# Reading a nanobody interface with a Cro-like protein

The target, a putative phage-associated Cro-like protein from Lactobacillales: MFVNLKRLKAERVAKGMTQDEISKNLEWSKAKYTKLENGYSKLGADDLAKIANIIGIEDMNIFFNFDVDEMERERTKQLVS

The starting binder, a nanobody (VHH): EVQLVESGGGLVKPGGSLRLSCAASGFTFSTALLAWFRQAPGKEREFVSAIDSDGSAVYADSVKGRFTISRDNAKNSLYLQMNSLRAEDTAVYYCAAKVRISSTTPRDYWGQGTLVTVSS

This is the structural model for those sequences.
Amino acid sequence: MFVNLKRLKAERVAKGMTQDEISKNLEWSKAKYTKLENGYSKLGADDLAKIANIIGIEDMNIFFNFDVDEMERERTKQLVS
Amino acid sequence: EVQLVESGGGLVKPGGSLRLSCAASGFTFSTALLAWFRQAPGKEREFVSAIDSDGSAVYADSVKGRFTISRDNAKNSLYLQMNSLRAEDTAVYYCAAKVRISSTTPRDYWGQGTLVTVSS
């Protein structure tokens, strides 16, 4: 699984939401949310999108961590070499 | 050597459609997390869509309902179907793959980009 669950937890905590609160907003059981956040259940795309909406995340790459700066660094290396 | 080669970009009028392709080689395509990013002139590269190995897809809010990401593991190809195009979709579009080469941190690979221009 390539989803950054530690970042998901950090963003929920930064929003000031407990797992119970975000579960209520999602209309899910607390157990469902807790298993997803802790990696005991597979987090699907639809569920990730719903969680991101509740937390207020606009850039989904925070969950996937593609290094967008790496390509710019590679261009710089080519100019030097 | 990992290669990602985008194609299908071009000039299109607002409301039009384009389909981007990304041909991949040099890694196990079927297990990779695949994504499209775009970069408009003078802006930072922005996430467009991702599709995991199980076919689960996510989209940026700005493209939901208009763009569809897909993968064809038999052809080692990633696609982005872009419908109802708008001027703000004008950008260089990049294919990306997150690949597990070892048992530790996955590696990111990027294509060189294909230009999409939406203009009347």

The site on the target combines helical residues, including A45, M60, N61, F64, V68 and M71, with loop residues, including M1 to V3 and N65 to D67. All structures and outcomes here are computed rather than measured, with each mutation's effect inferred from how a model rates the predicted interface.

Each step ranks a variant of the binder against the best design so far. Numbering runs sequentially along each chain and follows no antibody scheme.

## The three CDR loops

What does Y59->R do in the binder's CDR2? The starting design has no reliable placement on the target, so the tyrosine has no known partners. Predicted affinity stays about the same. Exchanging the aromatic ring for a positive charge leaves the placement uncertain, and the mutation is not kept.

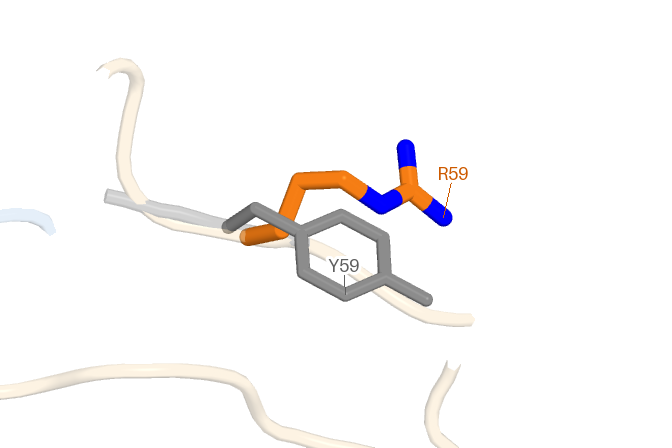
Y59->R, with no target residue near enough to draw; close-ups show the old side chain in gray, the new one in orange and target residues in blue. These views use one predicted model apiece and draw its polar contacts as dashes; some don't hold up in repeat predictions, and the text doesn't count them.

How does the binder respond to L33->V, which shortens a CDR1 leucine with no assigned contacts? Computed binding goes down. Valine has less reach and branches closer to the backbone, but without a trustworthy complex neither property can be tied to the loss.

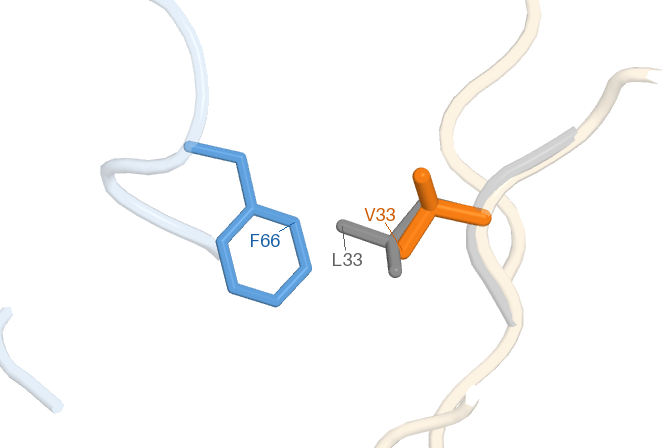
L33->V beside target F66, with the old binder laid onto the new pose.

What follows from D108->N in CDR3, where the aspartate's partners are also unknown? Predicted affinity decreases, and the binder's position remains unsettled. Asparagine keeps roughly the same shape without the negative charge, which suggests that the carboxylate matters.

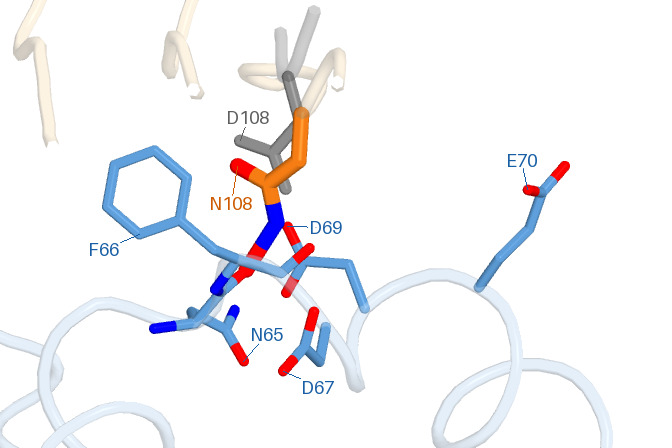
D108->N with target N65, F66, D67, D69 and E70.

Does R107->H, at the neighboring CDR3 position, make a difference? No contacts can be assigned to the arginine. Computed binding is essentially unchanged, and the shorter, mostly neutral histidine brings no dependable pose. R107 stays.

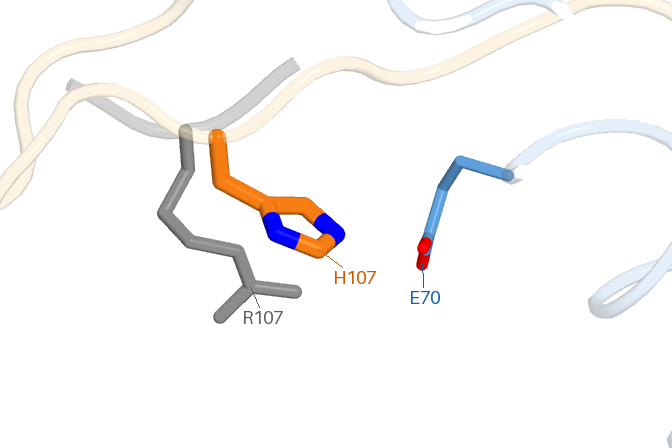
R107->H with target E70.

What happens with D108->Y, which puts a large ring in place of the still unplaced aspartate? Predicted affinity is lower. There are no reliable contacts to explain this, although tyrosine and asparagine both remove the charge, a possible common cause.

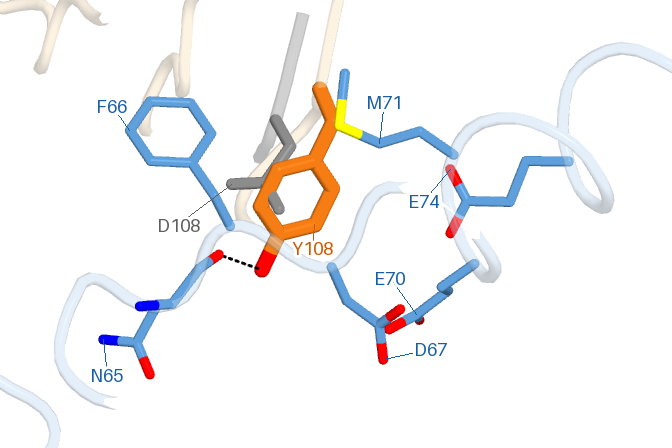
D108->Y with target N65, F66, D67, E70, M71 and E74.

How does A57->I fare, adding hydrophobic bulk at a CDR2 alanine with no established partners? Predicted affinity hardly moves. The model still cannot settle on a complex, and alanine is retained.

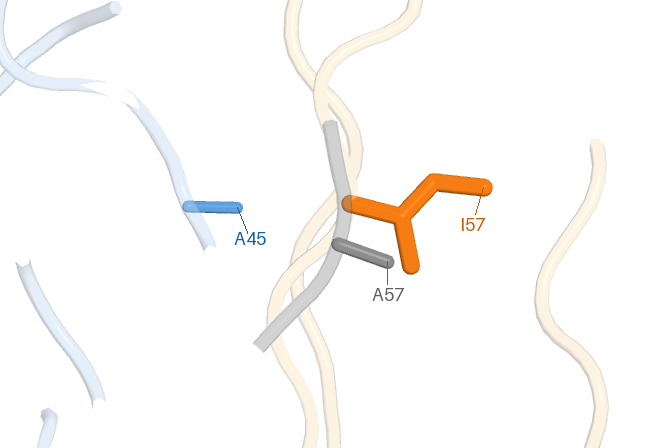
A57->I with target A45.

What about A35->Y, a larger increase in size at a CDR1 alanine whose contacts are likewise undefined? Computed binding goes down. The ring may need more room than the position offers, but the pose is too uncertain to show this. The start remains the best design so far.

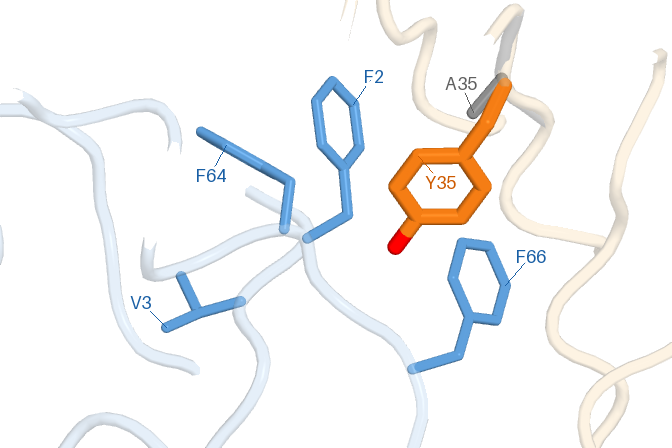
A35->Y with target F2, V3, F64 and F66, the old binder laid onto the new pose.

## CDR3 and the target's loops

What does P106->D do to CDR3, where the proline has no identifiable target partner? Predicted affinity increases, and this becomes the best design so far. The binder now takes a credible pose, with D106 lying against target F2. No salt bridge appears for the aspartate, so the gain may come from freeing the backbone from proline's ring or from making this spot polar.

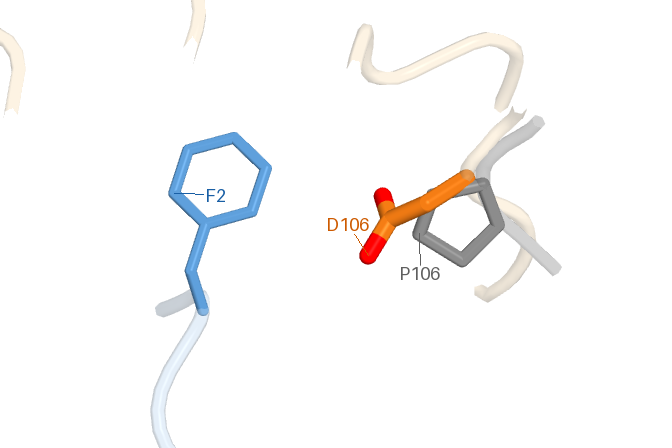
P106->D with target F2.

With binder D106 resting against target F2, what is the effect of D106->L? Predicted affinity is lower, and the defined pose is lost. Leucine might seem a natural partner for a phenyl ring, yet removing proline is apparently not enough. Position 106 probably prefers a small polar or acidic residue, and D106 is carried forward.

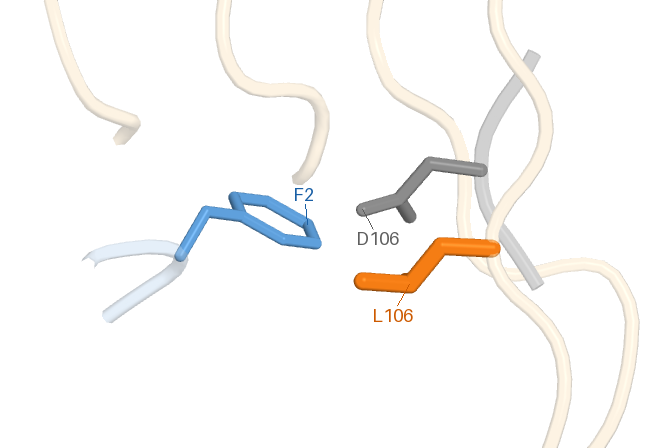
D106->L with target F2.

How does K98->F change the picture? In CDR3, the lysine lies along target F2 and F66 and hydrogen bonds to the backbone of target N65. Computed binding goes down, and the variant cannot be placed reliably. Lysine likely does two jobs, offering a hydrocarbon stem to the rings and an amine to the backbone, and phenylalanine cannot do the second.

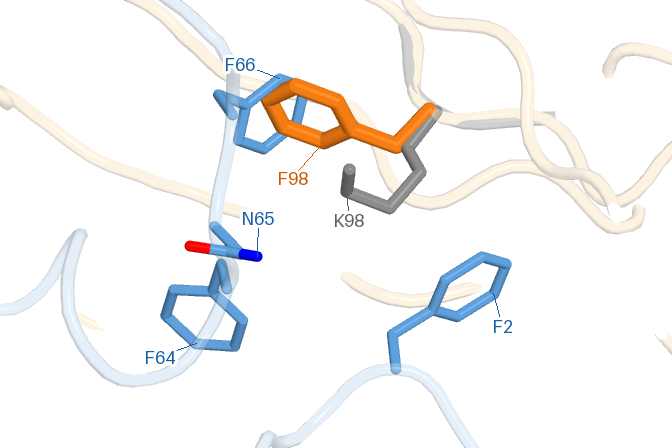
K98->F with target F2, F64, N65 and F66, the variant laid onto the earlier design's pose.

## Around target F2, F64 and F66

What comes of D52->F in CDR2, where the aspartate only grazes target F2? Predicted affinity is much higher, and the mutation joins D106 in the best design so far. The new ring settles against target V3, A45 and F64. Elsewhere, binder R45 loses its packing with target E72, as does binder Y94 with target R75. Covering a nonpolar patch with a ring, in place of a charge that is costly to bury, probably outweighs those losses.

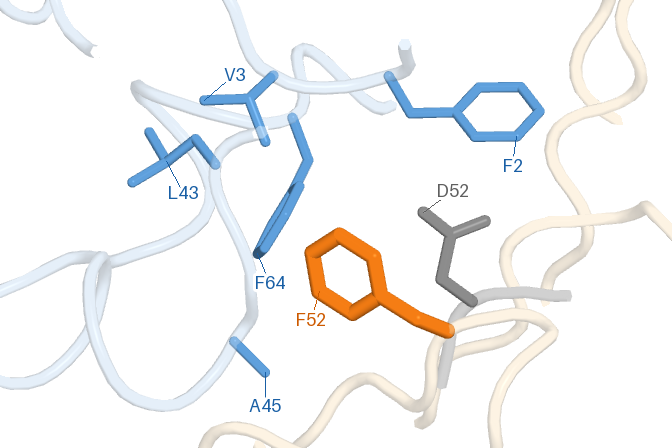
D52->F with target F2, V3, L43, A45 and F64.

What does R100->A do to a CDR3 position that touches target F2 and hydrogen bonds to the backbone of target M1? Computed binding holds about level. Alanine still meets F2, though the hydrogen bond disappears, along with the contact between binder Y94 and target M71. A bond to a chain end, which is often mobile and exposed, may be worth little. The design keeps R100.

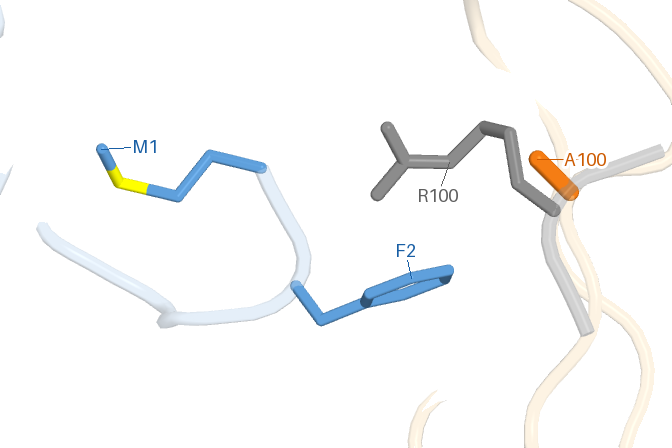
R100->A with target M1 and F2.

How does the charge reversal K98->E play out? At this stage the lysine contacts target F2 and F66 and hydrogen bonds to the backbone of target F64 and N65. Predicted affinity decreases sharply. The binder adopts a different pose, in which E98 forms salt bridges with target K9 and R12, touches target Q19 and sits near the like charge of target E37. Glutamate's side chain cannot donate hydrogen bonds to backbone carbonyls, which may undo the original arrangement, and the new salt bridges do not compensate.

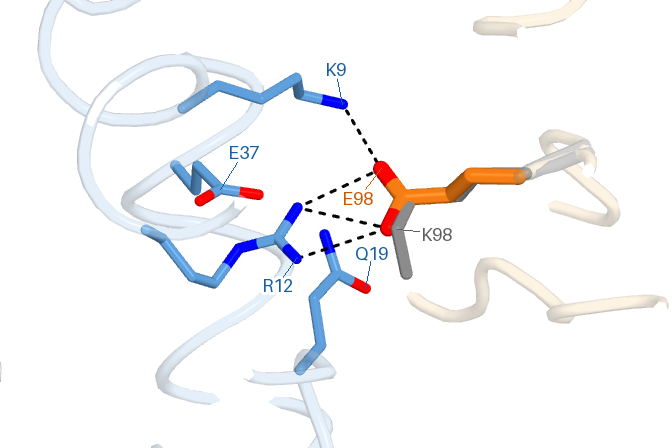
K98->E with target K9, R12, Q19 and E37, the old binder laid onto the new pose.

What is the result of A96->L, at a CDR3 alanine that sits against target F66? Computed binding goes down steeply, and no dependable complex remains. The methyl group probably leaves just enough space for the target's ring, space that leucine would occupy itself.

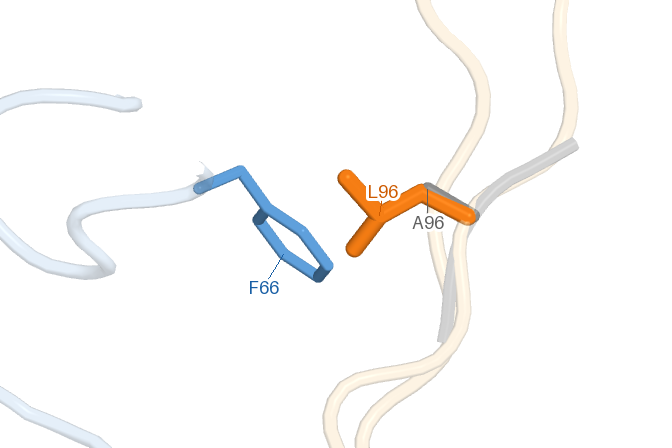
A96->L with target F66, the variant laid onto the earlier design's pose.

What does F52->Y do, adding a hydroxyl to the binder ring that meets target V3, A45 and F64? Predicted affinity is far lower, and the placement becomes uncertain. The hydroxyl may crowd the patch or be buried without a partner. Together with the poorer showing of aspartate, this points to a preference for a wholly nonpolar side chain.

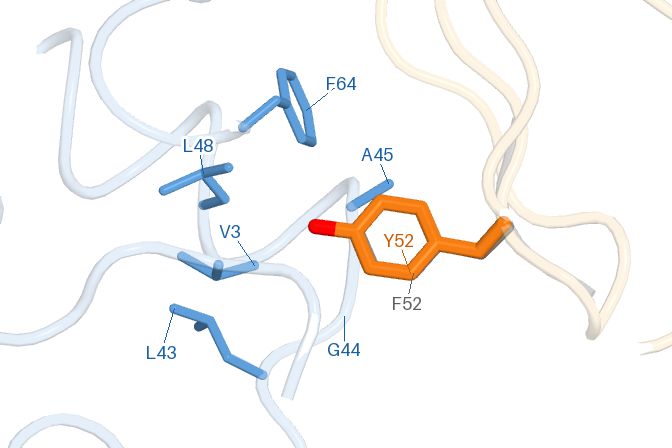
F52->Y with target V3, L43, G44, A45, L48 and F64.

How does L33->W fare in CDR1, where the leucine now nestles among target F2, F64 and F66? Predicted affinity decreases greatly, leaving no clear pose. Tryptophan is probably too bulky for the space between these rings. Since the smaller valine also ranks lower, in the starting background, leucine's intermediate size seems to suit the position.

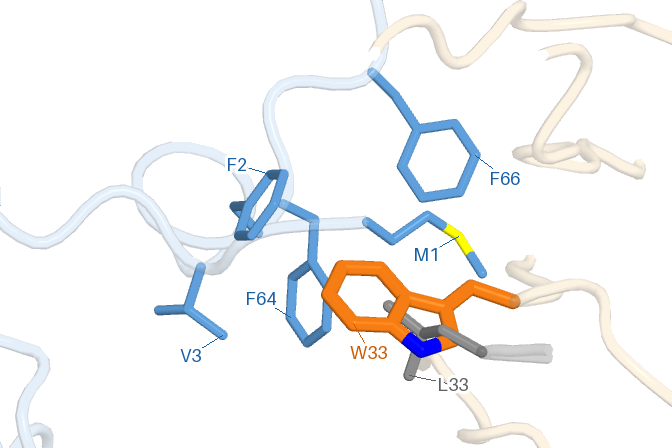
L33->W with target M1, F2, V3, F64 and F66.

## The flanks near target A45 and D67

What happens when S56->G removes a CDR2 side chain at a position that only brushes target A45? Computed binding goes up, making this the best design so far. Glycine has the same faint contact with A45, so local contacts do not explain the gain. Its flexible backbone may ease the turn of the loop. Binder R45 also no longer sits near the like charge of target R75, which could help.

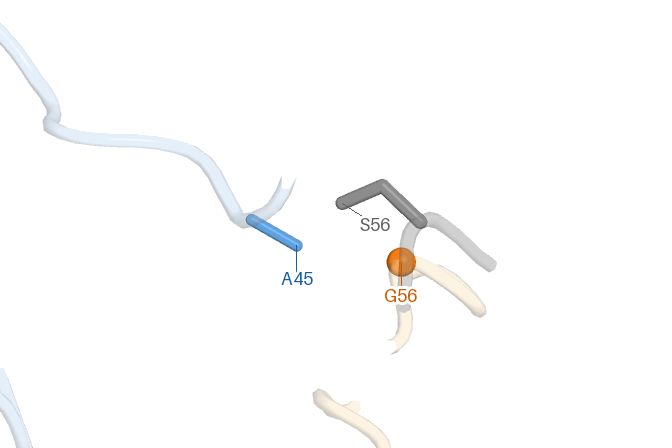
S56->G with target A45.

What does D108->N do in this newer background? The binder's aspartate lies against target F66 and hydrogen bonds to the backbone of target D67. Predicted affinity is much lower. Asparagine keeps the F66 contact but bonds to the backbone of target N65 instead, and binder W110 loses both its hydrogen bond and its packing with D67. The carboxylate probably accepts a backbone hydrogen bond that holds this target loop in register, which would also fit the earlier losses with asparagine and tyrosine.

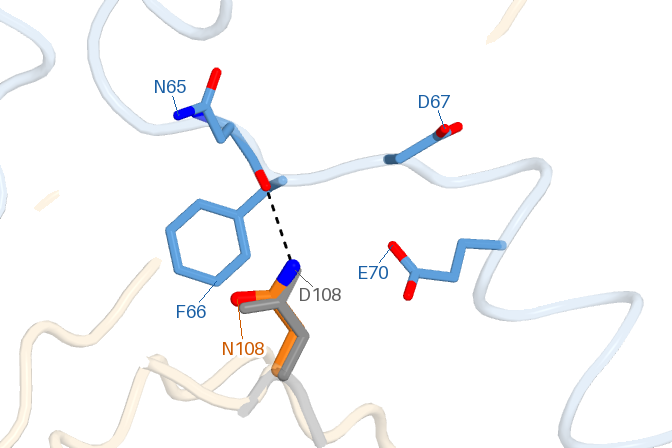
D108->N with target N65, F66, D67 and E70.

How does V58->F affect a CDR2 position that already touches target A45, M60 and F64? Computed binding goes down by a wide margin. The ring keeps those partners and reaches target L48 and A49, while binder F52 gains a contact with target G44 and binder D106 a hydrogen bond to the backbone of target M1. However, binder F37 parts from target N61, binder F47 parts from target M60, and binder K98 loses its bond to the target's F64 backbone. The larger residue seems to shift the binder, gaining contacts at the expense of more valuable ones.

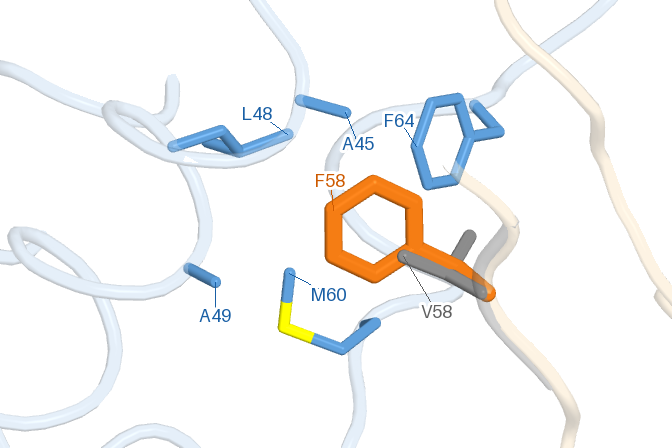
V58->F with target A45, L48, A49, M60 and F64, the old binder laid onto the new pose.

## The whole interface

The best design overall carries D52->F, S56->G and P106->D. Its predicted affinity is far higher than that of the start, and its interface is modelled with confidence.

Its sequence: EVQLVESGGGLVKPGGSLRLSCAASGFTFSTALLAWFRQAPGKEREFVSAIFSDGGAVYADSVKGRFTISRDNAKNSLYLQMNSLRAEDTAVYYCAAKVRISSTTDRDYWGQGTLVTVSS

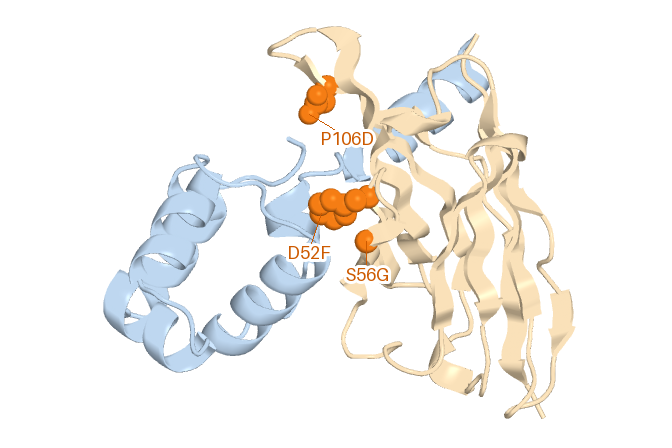
The final complex, with the target in pale blue, the binder in pale orange and the side chains that differ from the start as orange spheres.

The predictions favor a closely fitted, mostly nonpolar surface around target F2, F64 and F66. Binder L33 meets each of these rings. Binder F47, A50, F52 and V58 gather around target F64, while binder A35, F37, A96 and W110 line target F66. The binder's framework extends the interface, with R45, Y94 and W110 against target M71.

The favored polar contacts go mainly to the target's backbone, through a lysine at binder position 98 and an aspartate at 108, supported by W110. In the binder's loops, the predictions also prefer phenylalanine at 52, glycine at 56 and aspartate at 106. Position 100 tolerates alanine, while the neutral results at 57, 59 and 107 say less because they come without a reliable pose.

The changes to avoid in the binder, by these predictions, are extra bulk at 33, 35, 58 or 96, a shorter side chain at 33, a hydroxyl or acid at 52, proline or leucine at 106, and the loss of K98 or D108.